The target was a RelE/ParE family toxin from a type II toxin-antitoxin system. The site, occupied by a 123-residue nanobody, consisted mostly of loops, with a few residues from neighbouring strands.

Target sequence: MFLVKINEPAEKWLRKYNREIQRRFATKIRKLKENPDLHGKPLRGNLHGYWELYFENKFRIIYTIDYKEQTVTIEAIKHKDGF

Starting nanobody: EVQLLESGGGEVQPGGSLRLSCAASGFTISDYIMSWYRQAPGKQREWVSVIDEDGSTYYAESVKGRFTISRDNAKNTLYLQMSSLRAEDTAVYYCVRINPADGGDSSEPPSYWGQGTLVTVKP

Co-folded model of the target and the binder:
């Protein structure tokens, strides 16, 4: 089971939204505890090492997986048009 | 067309060994993150092991020291060597290709899965 951490940029993004969005976000990232690499897609090129996961059709959760330490870090949440 | 074909499952006694194989076609196995997952009856899928594009390997704590993931790029085949098998290792084992983002509006799922191969460790 992977530990899931949330870095400051993603935490700031979440504080701008209501509790319903925050609850849906929590449900989405809970999947990464069991299956860190089955729900999102790894990025290539200059974003190599990062993963993206869709959230609410409009947003992408940007995260990293450290398989050695079994830790997932949520780095940012971005609107897909700003990607 | 992407295909993943697992083989090598079967029945084994506790403490026994098996080697699972996953023949890949339609892509070059070393260009992708490849993973093994397993699912016991009535349980959620469980990550077992991963080999990344540069060949680094990692394992779930429950299998570390007993299982070895590897690949043979000339045969385009992924392996899972399982040793010191226990009853709790009984599951269907799946070969998984992790699909990267393609930078566009890709319709590809996040991963492709084989059909699985059953490993049964007798009580």
């Amino acid at each position: 089971m992977f530990l899931v951490k949330i870095n400051e940029p993603a935490e700031k993004w979440l504080r701008k939204y209501n509790r319903e969005i925050q609850r849906r976000f929590a449900t989405k990232i809970r999947k990464l505890k069991e299956n860190p690499d089955l729900h999102g897609k790894p990025l290539r090129g200059n974003l190599h090492g990062y993963w993206e996961l869709y959230f609410e059709n409009k947003f992408r959760i940007i995260y990293t997986i450290d398989y050695k330490e079994q830790t997932v870090t949520i780095e940012a949440i971005k609107h897909k048009d700003g990607f | 067309e992407v295909q993943l074909l697992e083989s090598g499952g079967g029945e084994v006694q506790p403490g026994g060994s098996l080697r699972l194989s996953c023949a890949a076609s339609g892509f070059t196995i070393s260009d992708y993150i490849m993973s093994w997952y397993r699912q016991a009856p009535g349980k959620q899928r469980e990550w077992v092991s991963v080999i990344d594009e540069d060949g680094s390997t990692y394992y779930a704590e429950s299998v570390k020291g007993r299982f070895t993931i590897s690949r043979d790029n000339a045969k385009n085949t992924l392996y899972l060597q399982m040793s010191s098998l226990r009853a709790e290792d009984t599951a269907v084992y799946y070969c998984v290709r992790i699909n990267p983002a393609d930078g566009g509006d890709s319709s590809e799922p996040p991963s492709y899965w084989g059909q699985g191969t059953l490993v049964t460790v007798k009580p």

All structures and outcomes described here were computed, not measured. Residues are numbered sequentially along each chain, not by an antibody scheme.

At the start, the nanobody's CDR3 lay along the target loop from Asp37 to Arg44, while CDR1 met target Pro42, Arg44 and Trp51. CDR2 and framework Trp47 covered the patch around target Tyr67. Each step made replacements in the baseline, meaning the best design so far.

The first variant, with D31N, Y32N, P100M and E108Y, showed greatly reduced predicted binding. Binder Pro100 had rested against target Pro42 and Arg44, while binder Asp31 and Glu108 had made backbone hydrogen bonds to target Arg44 and Lys41, respectively. The variant could not be placed reliably. Losing proline's rigidity may have loosened CDR3, but no single replacement could be blamed.

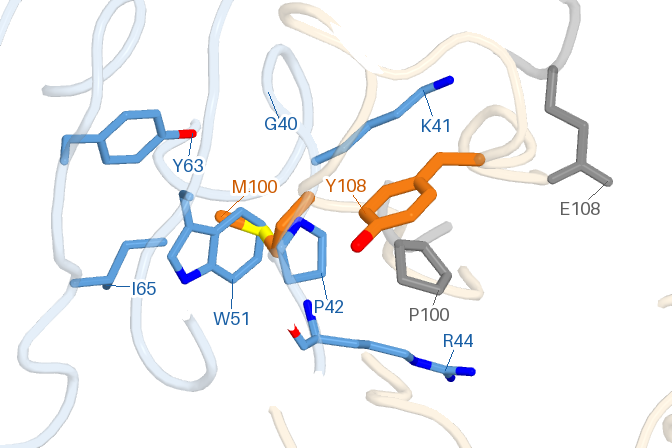
P100M and E108Y overlaid on the baseline pose near target Lys41, Pro42, Arg44 and Trp51, with old side chains gray, new ones orange and target residues blue. In every panel, a dashed line is a polar contact in that particular model; the text follows the consensus of the predictions, so the two can differ.

Binding was next modelled for P110K, which hurt it severely. Binder Pro110 had packed against target His39, whereas the lysine variant had no dependable pose. A long, charged chain was probably a poor substitute for a compact ring that also restrains the backbone.

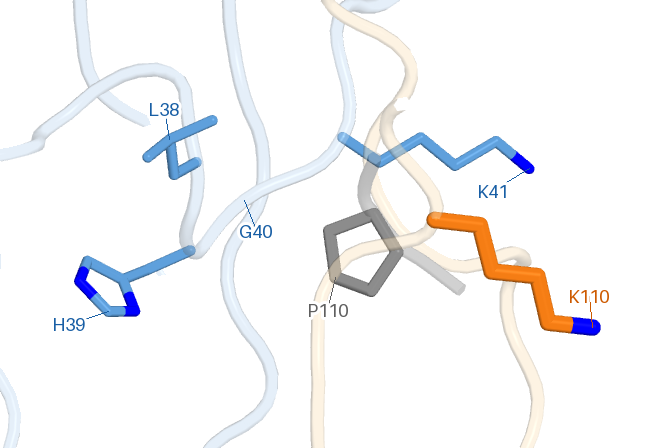
P110K beside target Leu38, His39, Gly40 and Lys41.

For S35Y, Y58F, I98Y and A101E together, predicted affinity went down. Binder Ile98 had fitted among target Asp37, Pro42 and Trp51, and binder Ala101 had touched target Glu52. The new tyrosines may have crowded the interface, and the glutamate may have repelled Glu52, but the pose was too uncertain to tell.

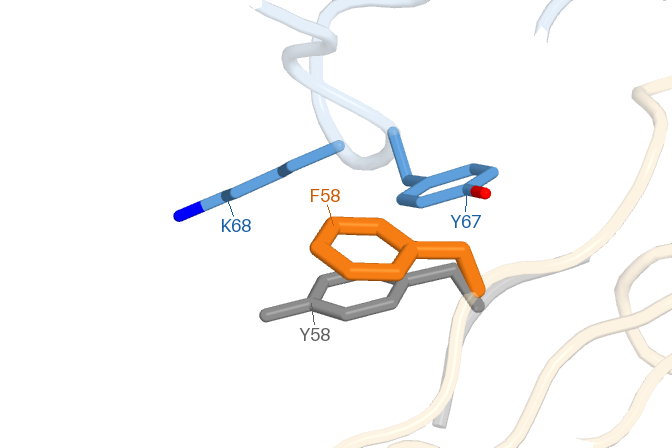
Y58F overlaid on the baseline pose beside target Tyr67 and Lys68.

The N99G variant showed much weaker predicted binding and no settled pose. Binder Asn99 had only grazed target Lys41 and Pro42, so lost contacts explained little. Glycine frees the backbone, and the asparagine may have helped hold CDR3 in shape.

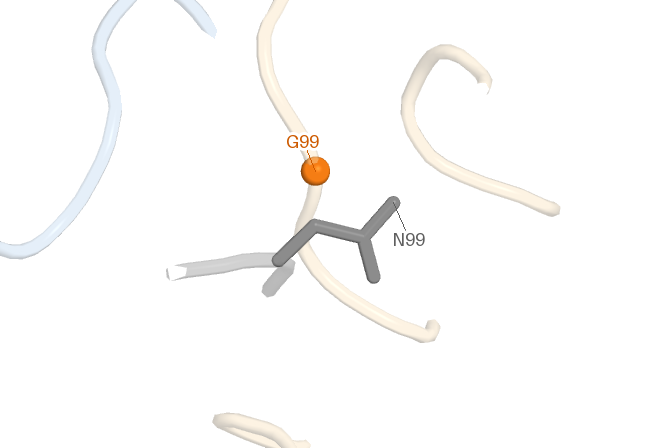
N99G, with no target residue close enough to draw.

Binding was computed for P110S, which hurt it badly. Serine is small, yet it too gave no reliable pose when it replaced the proline against target His39. Lysine's size and charge were therefore unlikely to be the whole explanation for the earlier loss.

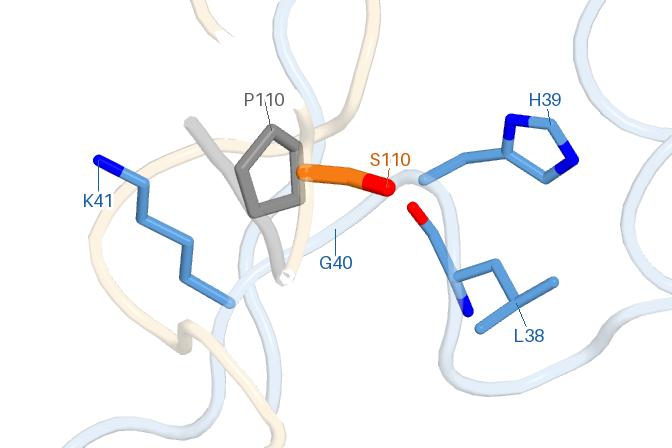
P110S overlaid on the baseline pose near target Leu38 through Lys41.

With D52K, I98H, A101Y and G103P, predicted affinity went up, and this design became the baseline. Binder Tyr101 kept alanine's backbone hydrogen bond with target Pro42 and its contact with Glu52, while the larger ring also reached target Lys41, Leu43 and Phe83. Binder His98 gave up isoleucine's contact with target Pro42 but stayed against Asp37 and Trp51, adding a hydrogen bond to the Asp37 backbone that isoleucine's side chain could not make.

Binder Lys52 leaned on target Tyr67, where aspartate had made no lasting contact, and binder position 103 had none before or after. The added packing and hydrogen bond plausibly explained the gain, though the credit belonged to the group.

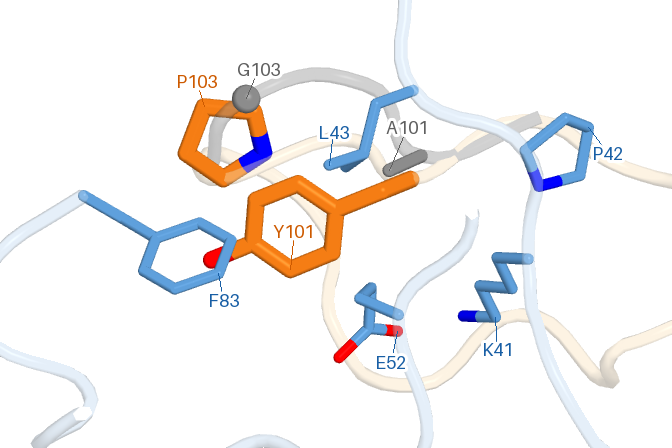
A101Y and G103P with target Lys41, Pro42, Leu43, Glu52 and Phe83.

The Y32W variant showed far poorer predicted binding than this new baseline. Binder Tyr32 had scarcely touched target Arg44, and the variant had no trustworthy pose. The contacts did not explain this, although the larger ring may have disturbed CDR1.

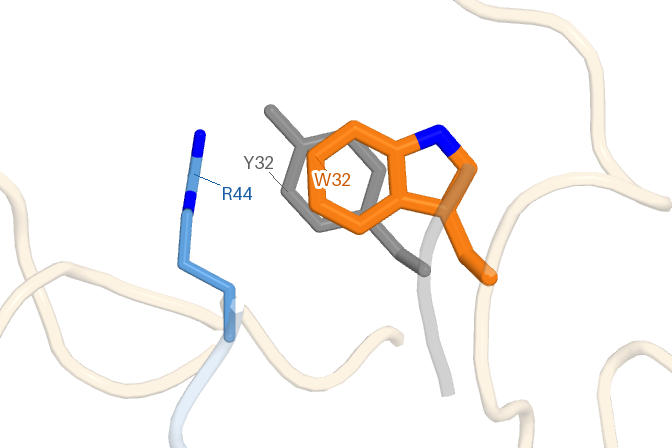
Y32W near target Arg44.

Binding was evaluated for S106G, which was predicted to hurt it greatly. Binder Ser106 had merely brushed target Lys41, yet the variant's placement became uncertain. As with N99G, added flexibility in CDR3 was a possible cause.

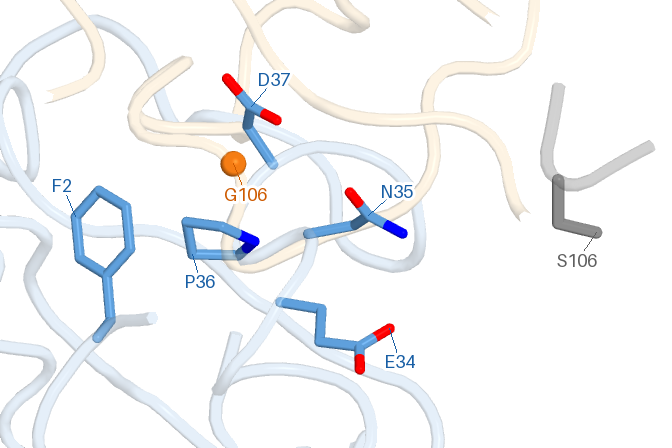
S106G overlaid on the baseline pose, with target Phe2 and Glu34 through Asp37.

For V50W, predicted affinity fell steeply. Binder Val50 had sat against target Tyr67, a ring also contacted by binder Trp47, Lys52 and Tyr58. No convincing pose emerged, suggesting that this shared space could not take a tryptophan.

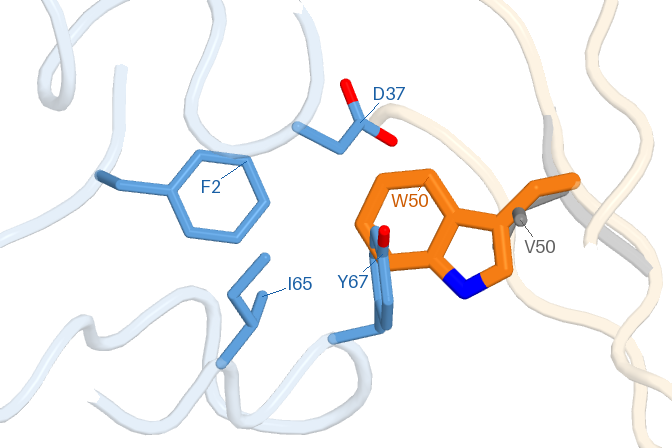
V50W overlaid on the baseline pose near target Phe2, Asp37, Ile65 and Tyr67.

The P110D variant showed sharply reduced predicted binding and could not be positioned with confidence. Positive, neutral and negative side chains had now all fared poorly opposite target His39, which pointed to a need for proline's own shape or stiffness.

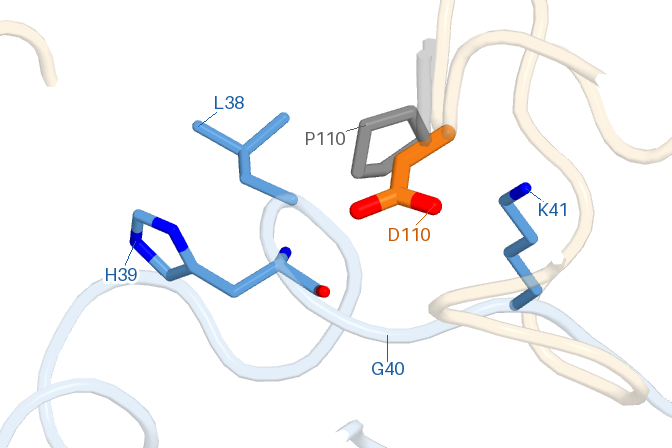
P110D overlaid on the baseline pose near target Leu38 through Lys41.

Binding was modelled for V50Y, which hurt it heavily. Two tyrosines can stack, but replacing the valine beside target Tyr67 left no dependable pose. As with tryptophan, the ring was probably a poor fit for the space.

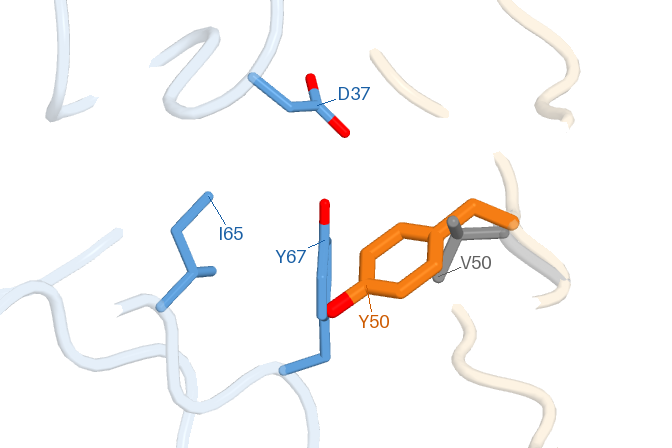
V50Y overlaid on the baseline pose near target Asp37, Ile65 and Tyr67.

With D31E, predicted affinity stayed about level, and the baseline was retained. Binder Glu31 kept the backbone hydrogen bond to target Arg44 as well as the negative charge, which may explain why extra length mattered little. Elsewhere, binder Pro100 lost contact with target Pro42 at no evident net cost.

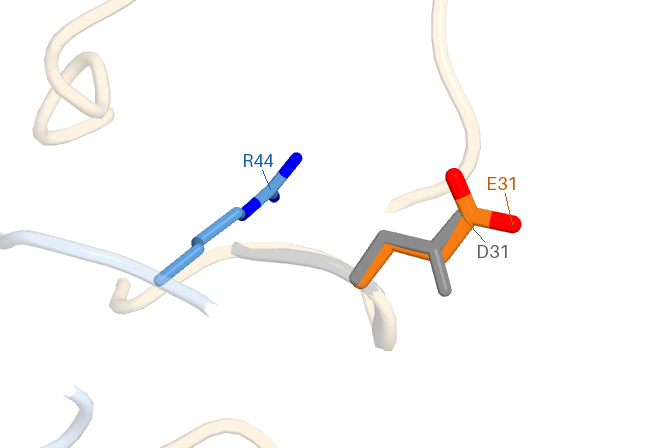
D31E beside target Arg44.

The D102R variant showed improved predicted binding and was carried forward. Neither aspartate nor arginine at binder position 102 touched the target consistently, so direct contacts did not account for the gain. Reversing the charge may have altered the loop's preferred shape or its longer-range electrostatics.

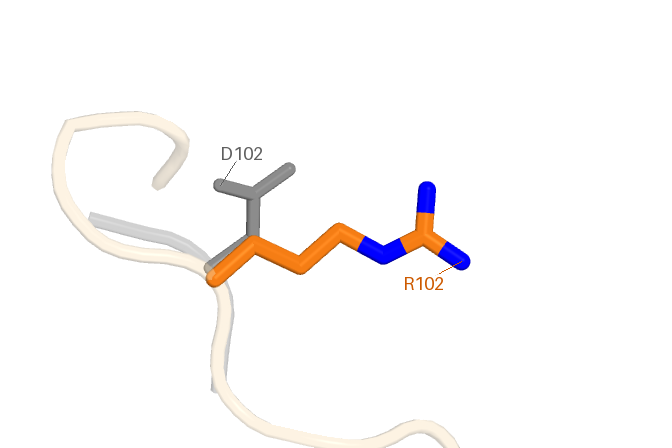
D102R, with no target residue close enough to draw.

Binding was computed for Y32A, V50A, N99S and Y101R, which together hurt it severely and left the pose unresolved. The binder lost the ring that had lain against target Leu43, Glu52 and Phe83, and its valine against target Tyr67 was shortened. Either loss could have mattered, as could the changes at binder positions 32 and 99, both sensitive in earlier steps.

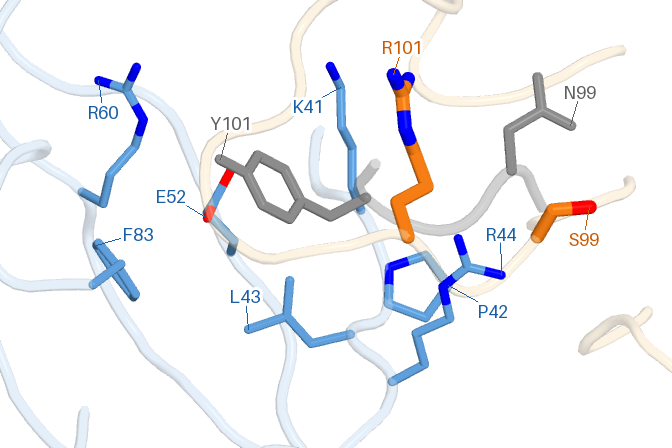
Y101R and N99S with target Lys41 through Arg44, Glu52, Arg60 and Phe83.

For Y58F alone, predicted affinity was essentially flat, so the baseline kept its tyrosine. Binder Phe58 met target Tyr67 and Lys68 just as Tyr58 had, implying that the hydroxyl was dispensable. This also made Y58F an unlikely cause of the loss in the third step.

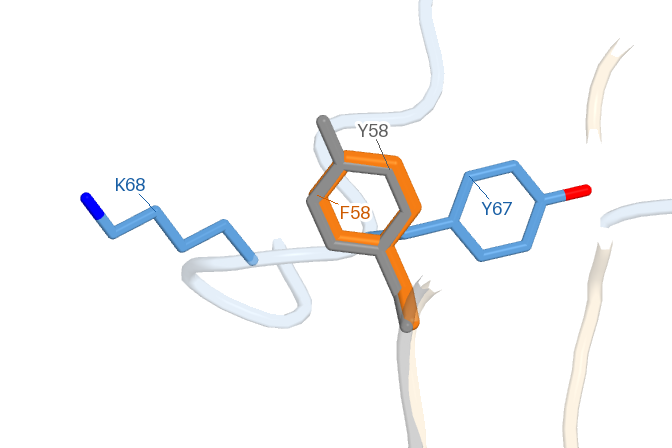
Y58F beside target Tyr67 and Lys68.

The S111V variant showed stronger predicted binding and became the baseline. Binder Ser111 had hardly reached target Leu38, whereas valine packed against it, joining binder Tyr37 and Trp113. A branched, nonpolar side chain suits a leucine surface, and this apparently outweighed a lost contact between binder Trp47 and target Gln70.

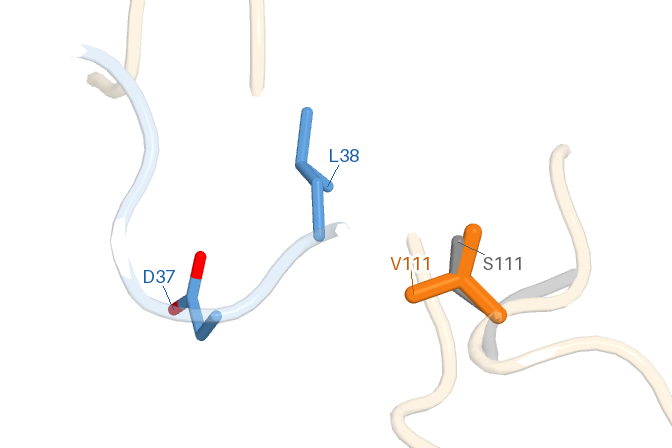
S111V beside target Asp37 and Leu38.

Binding was evaluated for Y101V, which was predicted to hurt it greatly. Binder Val101 kept the backbone hydrogen bond with target Pro42, added one with Arg44 and touched Lys41, but it lost tyrosine's packing against target Leu43, Glu52 and Phe83. Binder Asp31 also lost its bond to target Arg44. Renewed contacts from binder Trp47 and Tyr59 to target Gln70, and from binder Pro100 to target Pro42, did not compensate. This single replacement suggested that the ring's reach was worth more than the extra backbone bonds.

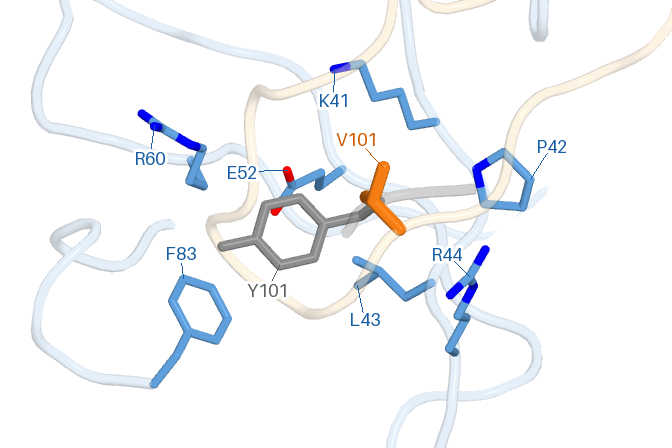
Y101V with target Lys41 through Arg44, Glu52, Arg60 and Phe83.

With I33L, E53L, H98K and R102Q, predicted affinity dropped sharply, and no reliable pose remained. Binder Ile33 and His98 had both rested on target Trp51, with His98 also bonding to the target Asp37 backbone, so that fit may have been disrupted. Binder Glu53 had only skimmed target His48. Binder Arg102 had lain near the like-charged target Arg44, but removing that charge did not rescue the combination.

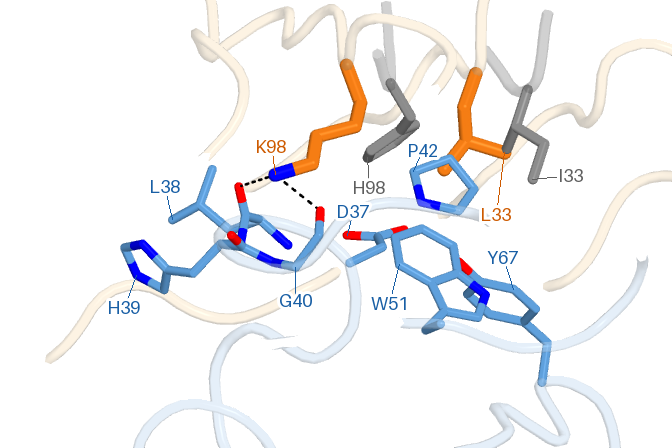
H98K and I33L overlaid on the baseline pose near target Asp37, Pro42, Trp51 and Tyr67.

The best design overall carried D52K, I98H, A101Y, D102R, G103P and S111V. Its predicted binding was far better than that of the starting nanobody, and its interface was modelled with confidence.

Final nanobody: EVQLLESGGGEVQPGGSLRLSCAASGFTISDYIMSWYRQAPGKQREWVSVIKEDGSTYYAESVKGRFTISRDNAKNTLYLQMSSLRAEDTAVYYCVRHNPYRPGDSSEPPVYWGQGTLVTVKP

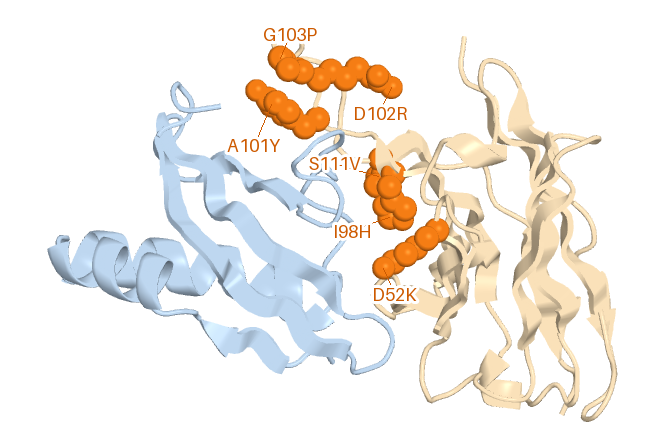
The final complex, with the target pale blue, the binder pale orange and side chains that differ from the start as orange spheres.

For this target, the predictions favored a binder that followed the Asp37 to Arg44 loop with backbone hydrogen bonds at binder positions 31, 101 and 108, then filled the surfaces alongside. They favored a large ring at binder position 101, with tyrosine reaching target Leu43, Glu52 and Phe83, and a nonpolar valine at binder position 111 against target Leu38. Binder Tyr37 and His98 supplied hydrogen bonds to target Asp37, and binder Ile33 covered target Pro42 and Trp51. Around target Tyr67, the preferred binder arrangement was a compact Val50 with Trp47, Lys52 and either tyrosine or phenylalanine at 58. The binder's His98 and Lys52 were supported only as part of a group, and its Arg102 helped for no clear structural reason.

The predictions disfavored bulky rings at binder position 50, tryptophan at 32, glycine at 99 or 106, valine at 101, and every tested substitute for Pro110. They favored adding packing where the target had room while preserving the residues that appeared to shape the binder's loops, even those that hardly touched the target.